# Designing a minibinder for the starvation-inducible DNA-binding protein

The target is the starvation-inducible DNA-binding protein from Actinomycetes.

Target sequence: MPITATNQATYAIDGHVGDVLQQTLVDLLDLTLLAKQAHWNLTGPRFLPLHQQLDTLADATREHADTIAERAATIGTAPDGRSNTIAATSRLPQLDSGTLRDDTVIRRITEILSTTAAGLRQAIEATADDPITQDLLITTGHTIEQQAWLFRSQQ

Starting binder: SMEKEMKDLRIAINHSKVLIKKAEAFLAQPKGASSKEERDQAKSDLKQYKVDLKQSQARLAELEALQ

Predicted complex (target, then binder):
């Protein structure tokens, strides 16, 4: 069996941890886009607090996405954040195009955050064999569950 | 930052002003032009838009005084 400097040592090994990181990445990137979409199209009462909260959400998810992508690269999985990959593989519910009323934004973003949080809990369970990856996913899950609570509380 | 908050406040002020005008125009139509539910929602929204506008204007004035 060949060893030393094999193509496998230089190629990403697509194991279950790498697959989990890739799915988490595309969901977080889609969440960033959805938060910005709502931020730009929001109308109605409560505009200012929601406008600011959505931008805070987008910033936080962008930072977590970077952490997840760099962890994927670190363990030998090439992260794929291209727009067509996100569109094909994101698990998140989508927003309608056009103007979004405040009550619609609150309800839909809460649903999107809950879906993201559930996916992160599954990812955490699936990565117990890589405690460093699991720790990063737990940190992301903490942020997402807190954000879900903040939006849900405005219903 | 103070600059970001002031930008968001100016956007919110303009947003409230536009929605006040739209809600008032909607409510000025004859009652048969819309359902009771739509009119009740517009009245509730209009009240809140006026509150939002006052709060945003007051906060912006506070920040402008600090510059």
């Amino acid at each position: 069996m060949p060893i030393t400097a094999t193509n496998q040592a230089t190629y990403a090994i697509d194991g279950h941890v790498g697959d989990v990181l890739q799915q988490t990445l595309v969901d977080l990137l889609d969440l960033t886009l959805l938060a910005k979409q709502a931020h730009w199209n929001l109308t109605g009462p409560r505009f200012l607090p929601l406008h600011q909260q959505l931008d805070t959400l987008a910033d936080a998810t962008r930072e977590h996405a970077d952490t997840i992508a760099e962890r994927a690269a670190t363990i030998g999985t090439a992260p794929d954040g291209r727009s067509n990959t996100i569109a094909a593989t994101s698990r998140l519910p989508q927003l309608d195009s056009g103007t979004l009323r405040d009550d619609t934004v609150i309800r839909r973003i809460t649903e999107i955050l809950s879906t993201t949080a559930a996916g992160l809990r599954q990812a955490i369970e699936a990565t117990a064999d890589d405690p460093i990856t699991q720790d990063l996913l737990i940190t992301t899950g903490h942020t997402i569950e807190q954000q879900a609570w903040l939006f849900r509380s405005q219903q | 930052s103070m600059e970001k908050e002031m930008k968001d406040l100016r956007i919110a002020i303009n947003h409230s002003k536009v929605l006040i005008k739209k809600a008032e125009a909607f409510l000025a139509q004859p009652k048969g032009a819309s359902s009771k539910e739509e009119r009740d929602q517009a009245k509730s929204d209009l009240k809140q838009y006026k509150v939002d506008l006052k709060q945003s204007q007051a906060r912006l004035a506070e920040l402008e005084a600090l510059q």

All structures and binding effects described here are predicted by computation, and none is measured in a laboratory.

## D45W and D52I

Problem: On the binder's second helix, D45 forms a salt bridge with target R101, while D52 grazes target P45 and R46. What happens when both become hydrophobic?

Solution: The modelled interface deteriorates, so the starting binder remains the working design. The mutant has no reliable predicted placement. Losing the charge pair may contribute, but the edits are not separated.

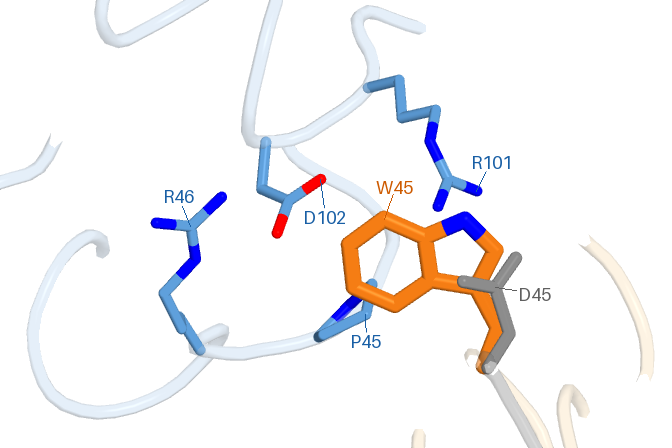
D45W overlaid on the earlier pose, with the old side chain gray, the new one orange, and target P45, R46, R101 and D102 blue. In every panel, a dashed line is a polar contact in that particular model; the description keeps to bonds found in a majority of the models.

## L9M

Problem: L9, on the binder's first helix, rests against target L48. How does a longer, more flexible methionine compare?

Solution: The edit is dropped because the modelled interface deteriorates. With the mutant's placement uncertain, contacts cannot explain why.

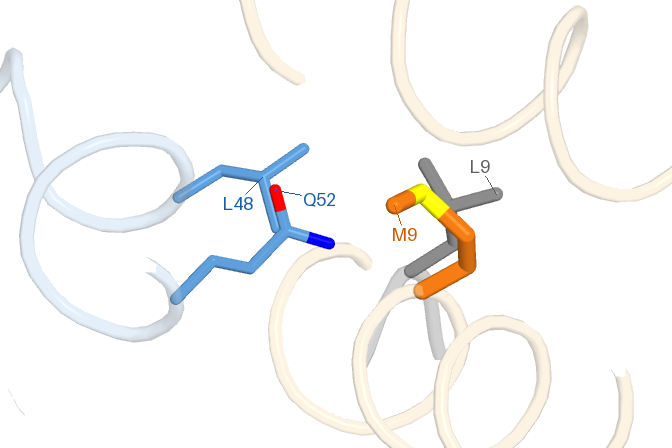
L9M beside target L48 and Q52.

## D52N

Problem: Binder D52 lightly touches target P45 and R46. What follows from exchanging its carboxylate for a similarly sized amide?

Solution: The modelled interface improves greatly, and this mutant becomes the working design. N52 hydrogen-bonds to the backbone of target P45, although binder L9 loses its packing against target L48. The likely advantage is that asparagine can donate a hydrogen bond to a backbone carbonyl, which charged aspartate cannot.

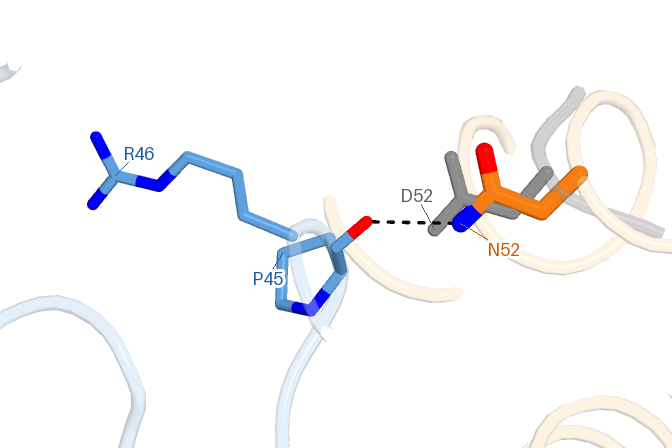
D52N beside target P45 and R46.

## Q48E and S56D

Problem: On the binder's second helix, Q48 lies against target P45 and S56 brushes target L48. What do two added negative charges do?

Solution: The modelled interface is about the same, and the pair is not kept. Both residues retain their contacts, and binder D8 gains a hydrogen bond to target Q52 without evident net benefit.

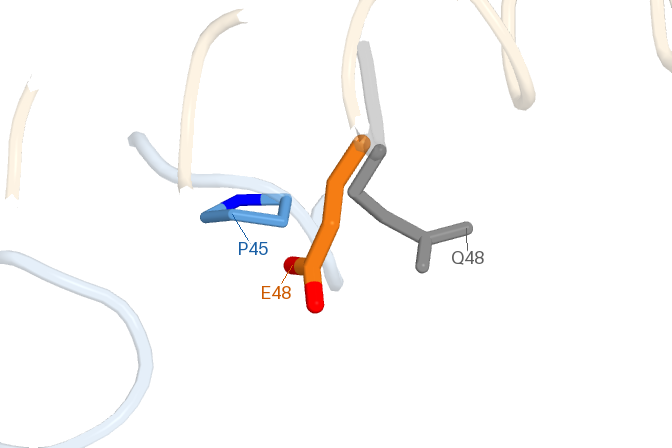
Q48E beside target P45.

## N52Q

Problem: Binder N52 hydrogen-bonds to the backbone of target P45. What if its amide sits one carbon farther out?

Solution: The modelled interface deteriorates sharply, so N52 stays. No dependable binding arrangement emerges. Since both residues offer an amide, reach and geometry probably matter here.

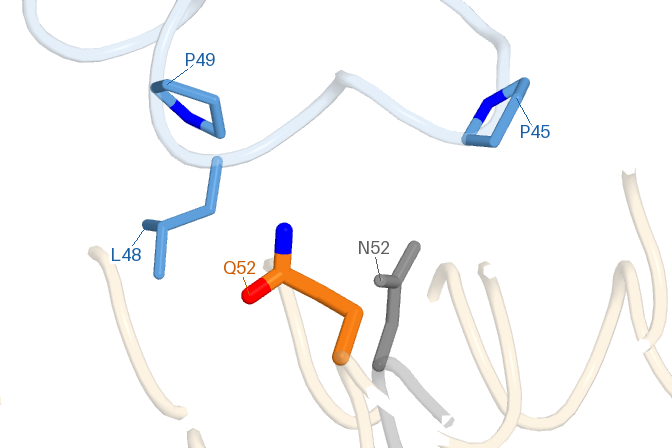
N52Q near target P45, L48 and P49.

## Y49F

Problem: Y49, on the binder's second helix, sits against target G44 and P45. What is the effect of removing its hydroxyl?

Solution: A large deterioration of the modelled interface follows, and Y49 is retained. Phenylalanine covers the same residues, so the contacts do not explain the loss. The hydroxyl may suit the polar backbone of this target loop.

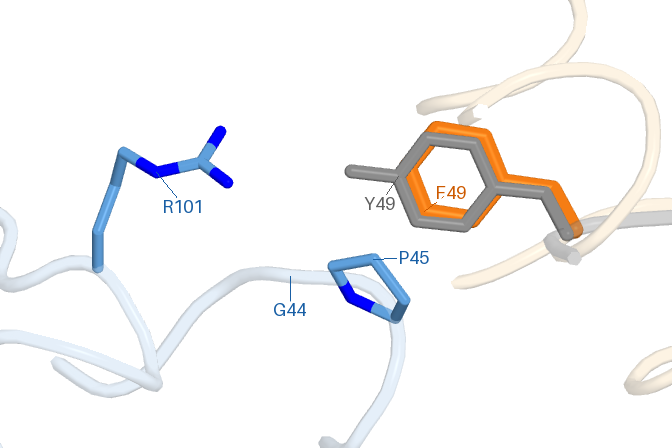
Y49F with target G44, P45 and R101.

## R10K and L19E

Problem: On the binder's first helix, R10 has no lasting target contact and L19 now only grazes target T43. How do lysine and glutamate fare in their places?

Solution: The modelled interface improves, and both edits join the working design. K10 makes no stable contact, E19 hydrogen-bonds to target T43, and binder Y49 gains a hydrogen bond to the backbone of target G44. Glutamate offers an acceptor that leucine lacks, a plausible benefit, though this mutant isolates neither edit.

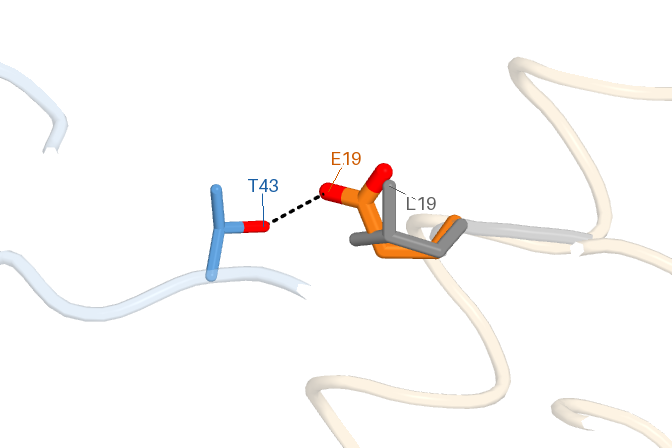
L19E beside target T43.

## A12R and Y49G

Problem: A12, on the binder's first helix, nestles against target F47 and L48. Binder Y49 covers target G44 and P45 and hydrogen-bonds to the G44 backbone. What comes of enlarging one side chain and removing the other?

Solution: Both edits are discarded, as the modelled interface deteriorates severely. The mutant cannot be placed reliably. Crowding by arginine, loss of the tyrosine's contacts or a helix loosened by glycine could each contribute.

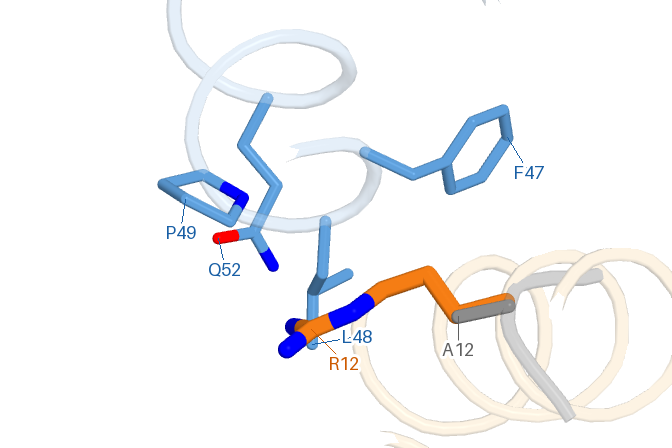
A12R overlaid on the earlier pose, with target F47, L48, P49 and Q52.

## A33K and N52Y

Problem: A33, in the binder's loop, has no persistent target contact, while binder N52 bonds to the backbone of target P45. What do lysine and tyrosine change?

Solution: The modelled interface deteriorates greatly, and neither is kept. Y52 leans on target P45 without the hydrogen bond, and K33 finds no steady partner. The missing bond is the likelier cause, although the edits come together.

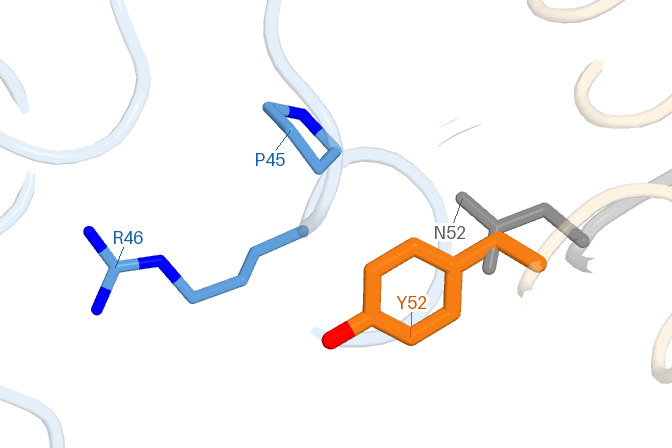
N52Y beside target P45 and R46.

## L9E

Problem: Binder L9 now only skims target L48. What does a negative charge do here?

Solution: Little changes in the modelled interface, and L9 stays. E9 also skims target L48, suggesting that this marginal contact tolerates charge. Binder Y49 loses its hydrogen bond to target G44 at no apparent net cost.

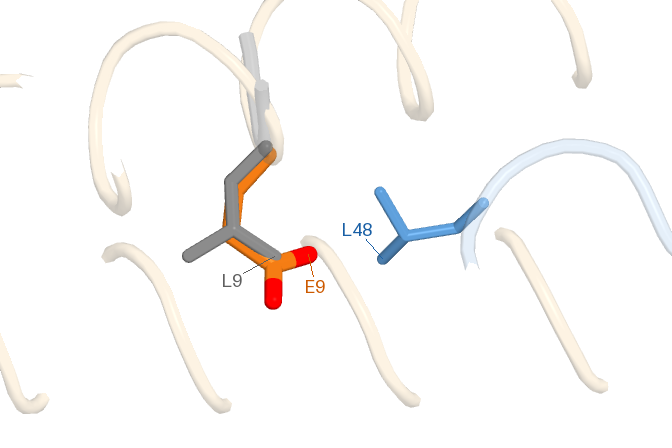
L9E beside target L48.

## H15M

Problem: H15, on the binder's first helix, presses against target T43 and F47 and hydrogen-bonds to the backbone of target G44. How does methionine compare?

Solution: With methionine, the modelled interface deteriorates steeply, so H15 remains. M15 preserves the packing but loses the hydrogen bond, which suggests that this site needs a polar group as well as bulk.

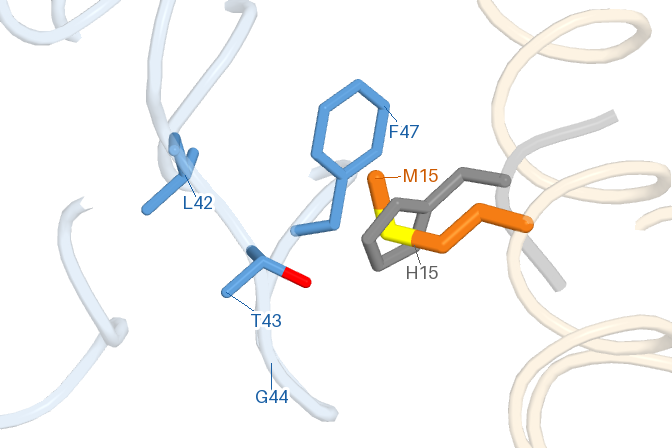
H15M among target L42, T43, G44 and F47.

## E19G and A61K

Problem: Binder E19 hydrogen-bonds to target T43, while A61, on the binder's second helix, has no regular target contact. What happens with glycine and lysine?

Solution: The modelled interface deteriorates, leaving the working design as it is. Neither new residue holds a target contact. Losing the bond to T43, or glycine's poor fit to a helix, may be responsible, but an effect of A61K cannot be excluded.

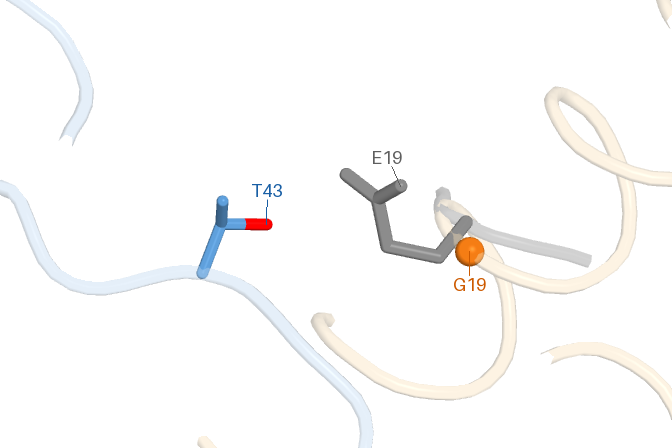
E19G beside target T43.

## L9V and D45N

Problem: Binder L9 brushes target L48, and binder D45 rests on target P45 while pairing with target R101. What results from shortening the first and neutralizing the second?

Solution: The pair is rejected, since the modelled interface deteriorates heavily. V9 still brushes L48, but N45 loses the salt bridge and scarcely reaches P45. Charge loss is a likely cause, though valine also suits helices less well than leucine.

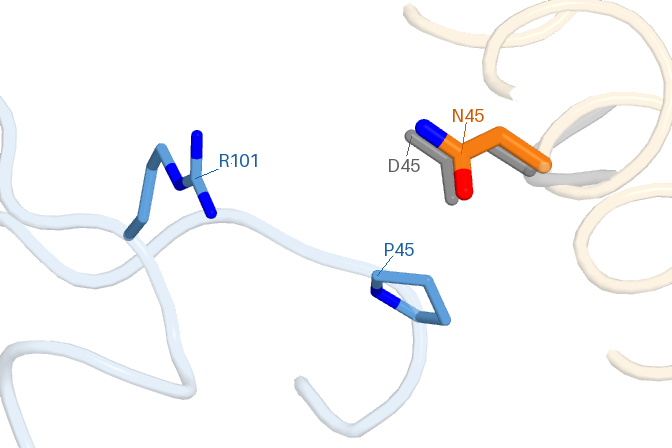
D45N with target P45 and R101.

## Q48E

Problem: Binder Q48 lies against target P45. What does glutamate do on its own?

Solution: The modelled interface holds roughly level, and Q48 stays. E48 makes the same contact, which probably depends more on shape than on charge.

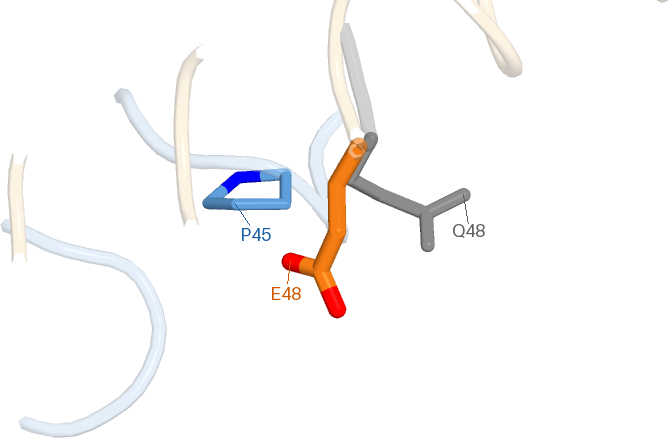
Q48E next to target P45.

## S56D

Problem: Binder S56 makes glancing contact with target L48. What does aspartate do on its own?

Solution: The modelled interface improves, and S56D enters the working design. D56 still only grazes L48, so contacts leave the gain unexplained. The earlier neutral pairing with Q48E lacks R10K and L19E, and the benefit may depend on the surrounding sequence.

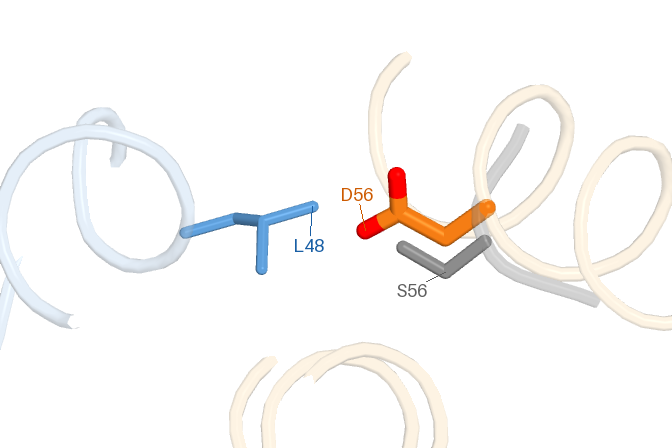
S56D beside target L48.

## E19L

Problem: In this working design, binder E19 touches target T43 only lightly. What happens when leucine returns?

Solution: On reversion the modelled interface deteriorates, so E19 is kept. L19 makes similarly faint contact, while binder Y49 loses its hydrogen bond to target G44. Glutamate may help seat the binder on this loop, though the harmless loss of that bond with L9E suggests it is not the whole explanation.

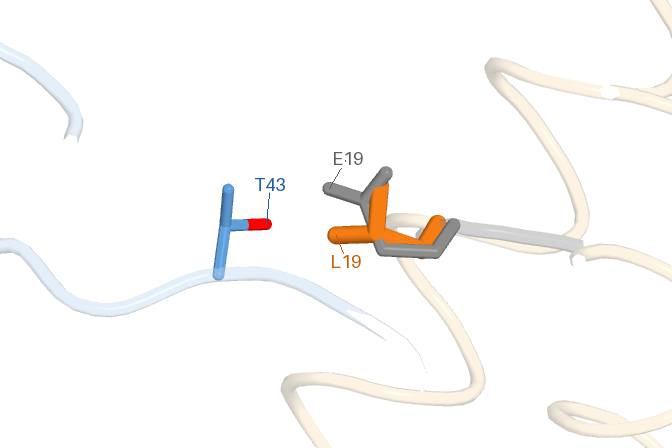
E19L beside target T43.

## A12F and H15Y

Problem: Binder A12 meets target F47 and L48. Binder H15 contacts target T43 and F47 and bonds to the target's G44 backbone. How do larger aromatic residues fare?

Solution: The modelled interface deteriorates drastically, and both edits are dropped. F12 keeps alanine's partners, while Y15 contacts F47 and hydrogen-bonds to T43 and the G44 backbone. Binder D8 gains a hydrogen bond to target Q52, but binder K4 loses its salt bridge with target D55, and binder I11 its packing against F47. The added bulk may shift the first helix, outweighing the new bonds.

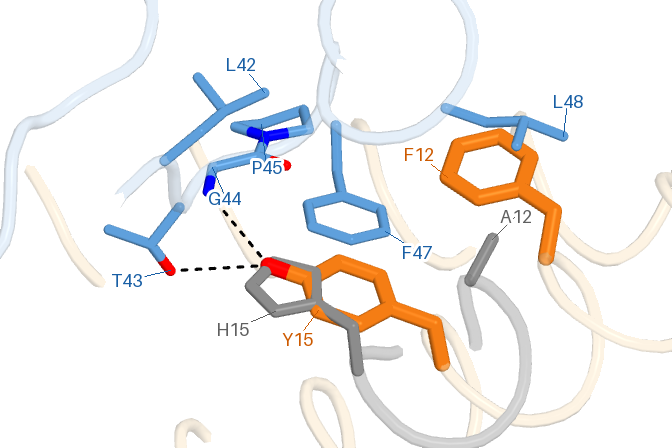
H15Y and A12F among target L42, T43, G44, P45, F47 and L48.

## The final design

The best design carries R10K, L19E, D52N and S56D. Its interface is confidently predicted and greatly improved over the starting model.

Final binder: SMEKEMKDLKIAINHSKVEIKKAEAFLAQPKGASSKEERDQAKSDLKQYKVNLKQDQARLAELEALQ

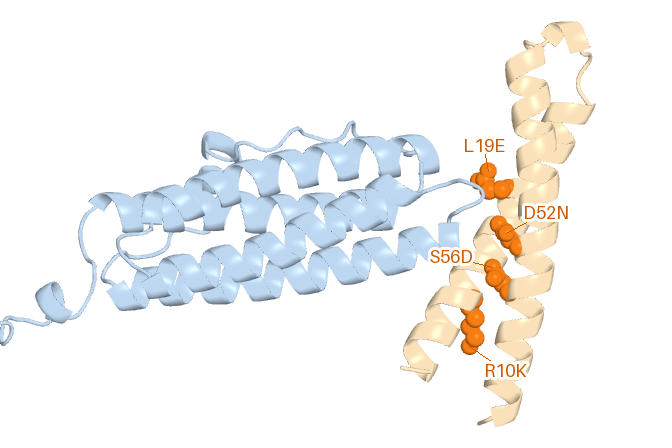
The final complex, with the target pale blue, the binder pale orange and side chains that differ from the start as orange spheres.

## What this target wants from a binder

The predictions favor well-fitted hydrogen-bonding groups along the target's T43 to P45 loop. On the binder, that means histidine at 15 and tyrosine at 49 for the G44 backbone, asparagine's short amide at 52 for the P45 backbone, and glutamate at 19 near T43. Aspartate is favored at binder position 56 for unclear reasons, while position 48 accepts glutamine or glutamate.

Beside this loop, the best model covers target F47 with binder I11 and the small A12, which also meets target L48. Binder D8 lies against target H51 and Q52, and binder Q41 against target R101. Salt bridges join binder K4 to target D55 and binder D45 to target R101.

The predictions disfavor removing the polar groups at binder positions 15 and 49, or lengthening the amide at 52. Paired edits also argue, less directly, against bulk at 12 and losing the negative charge at 45.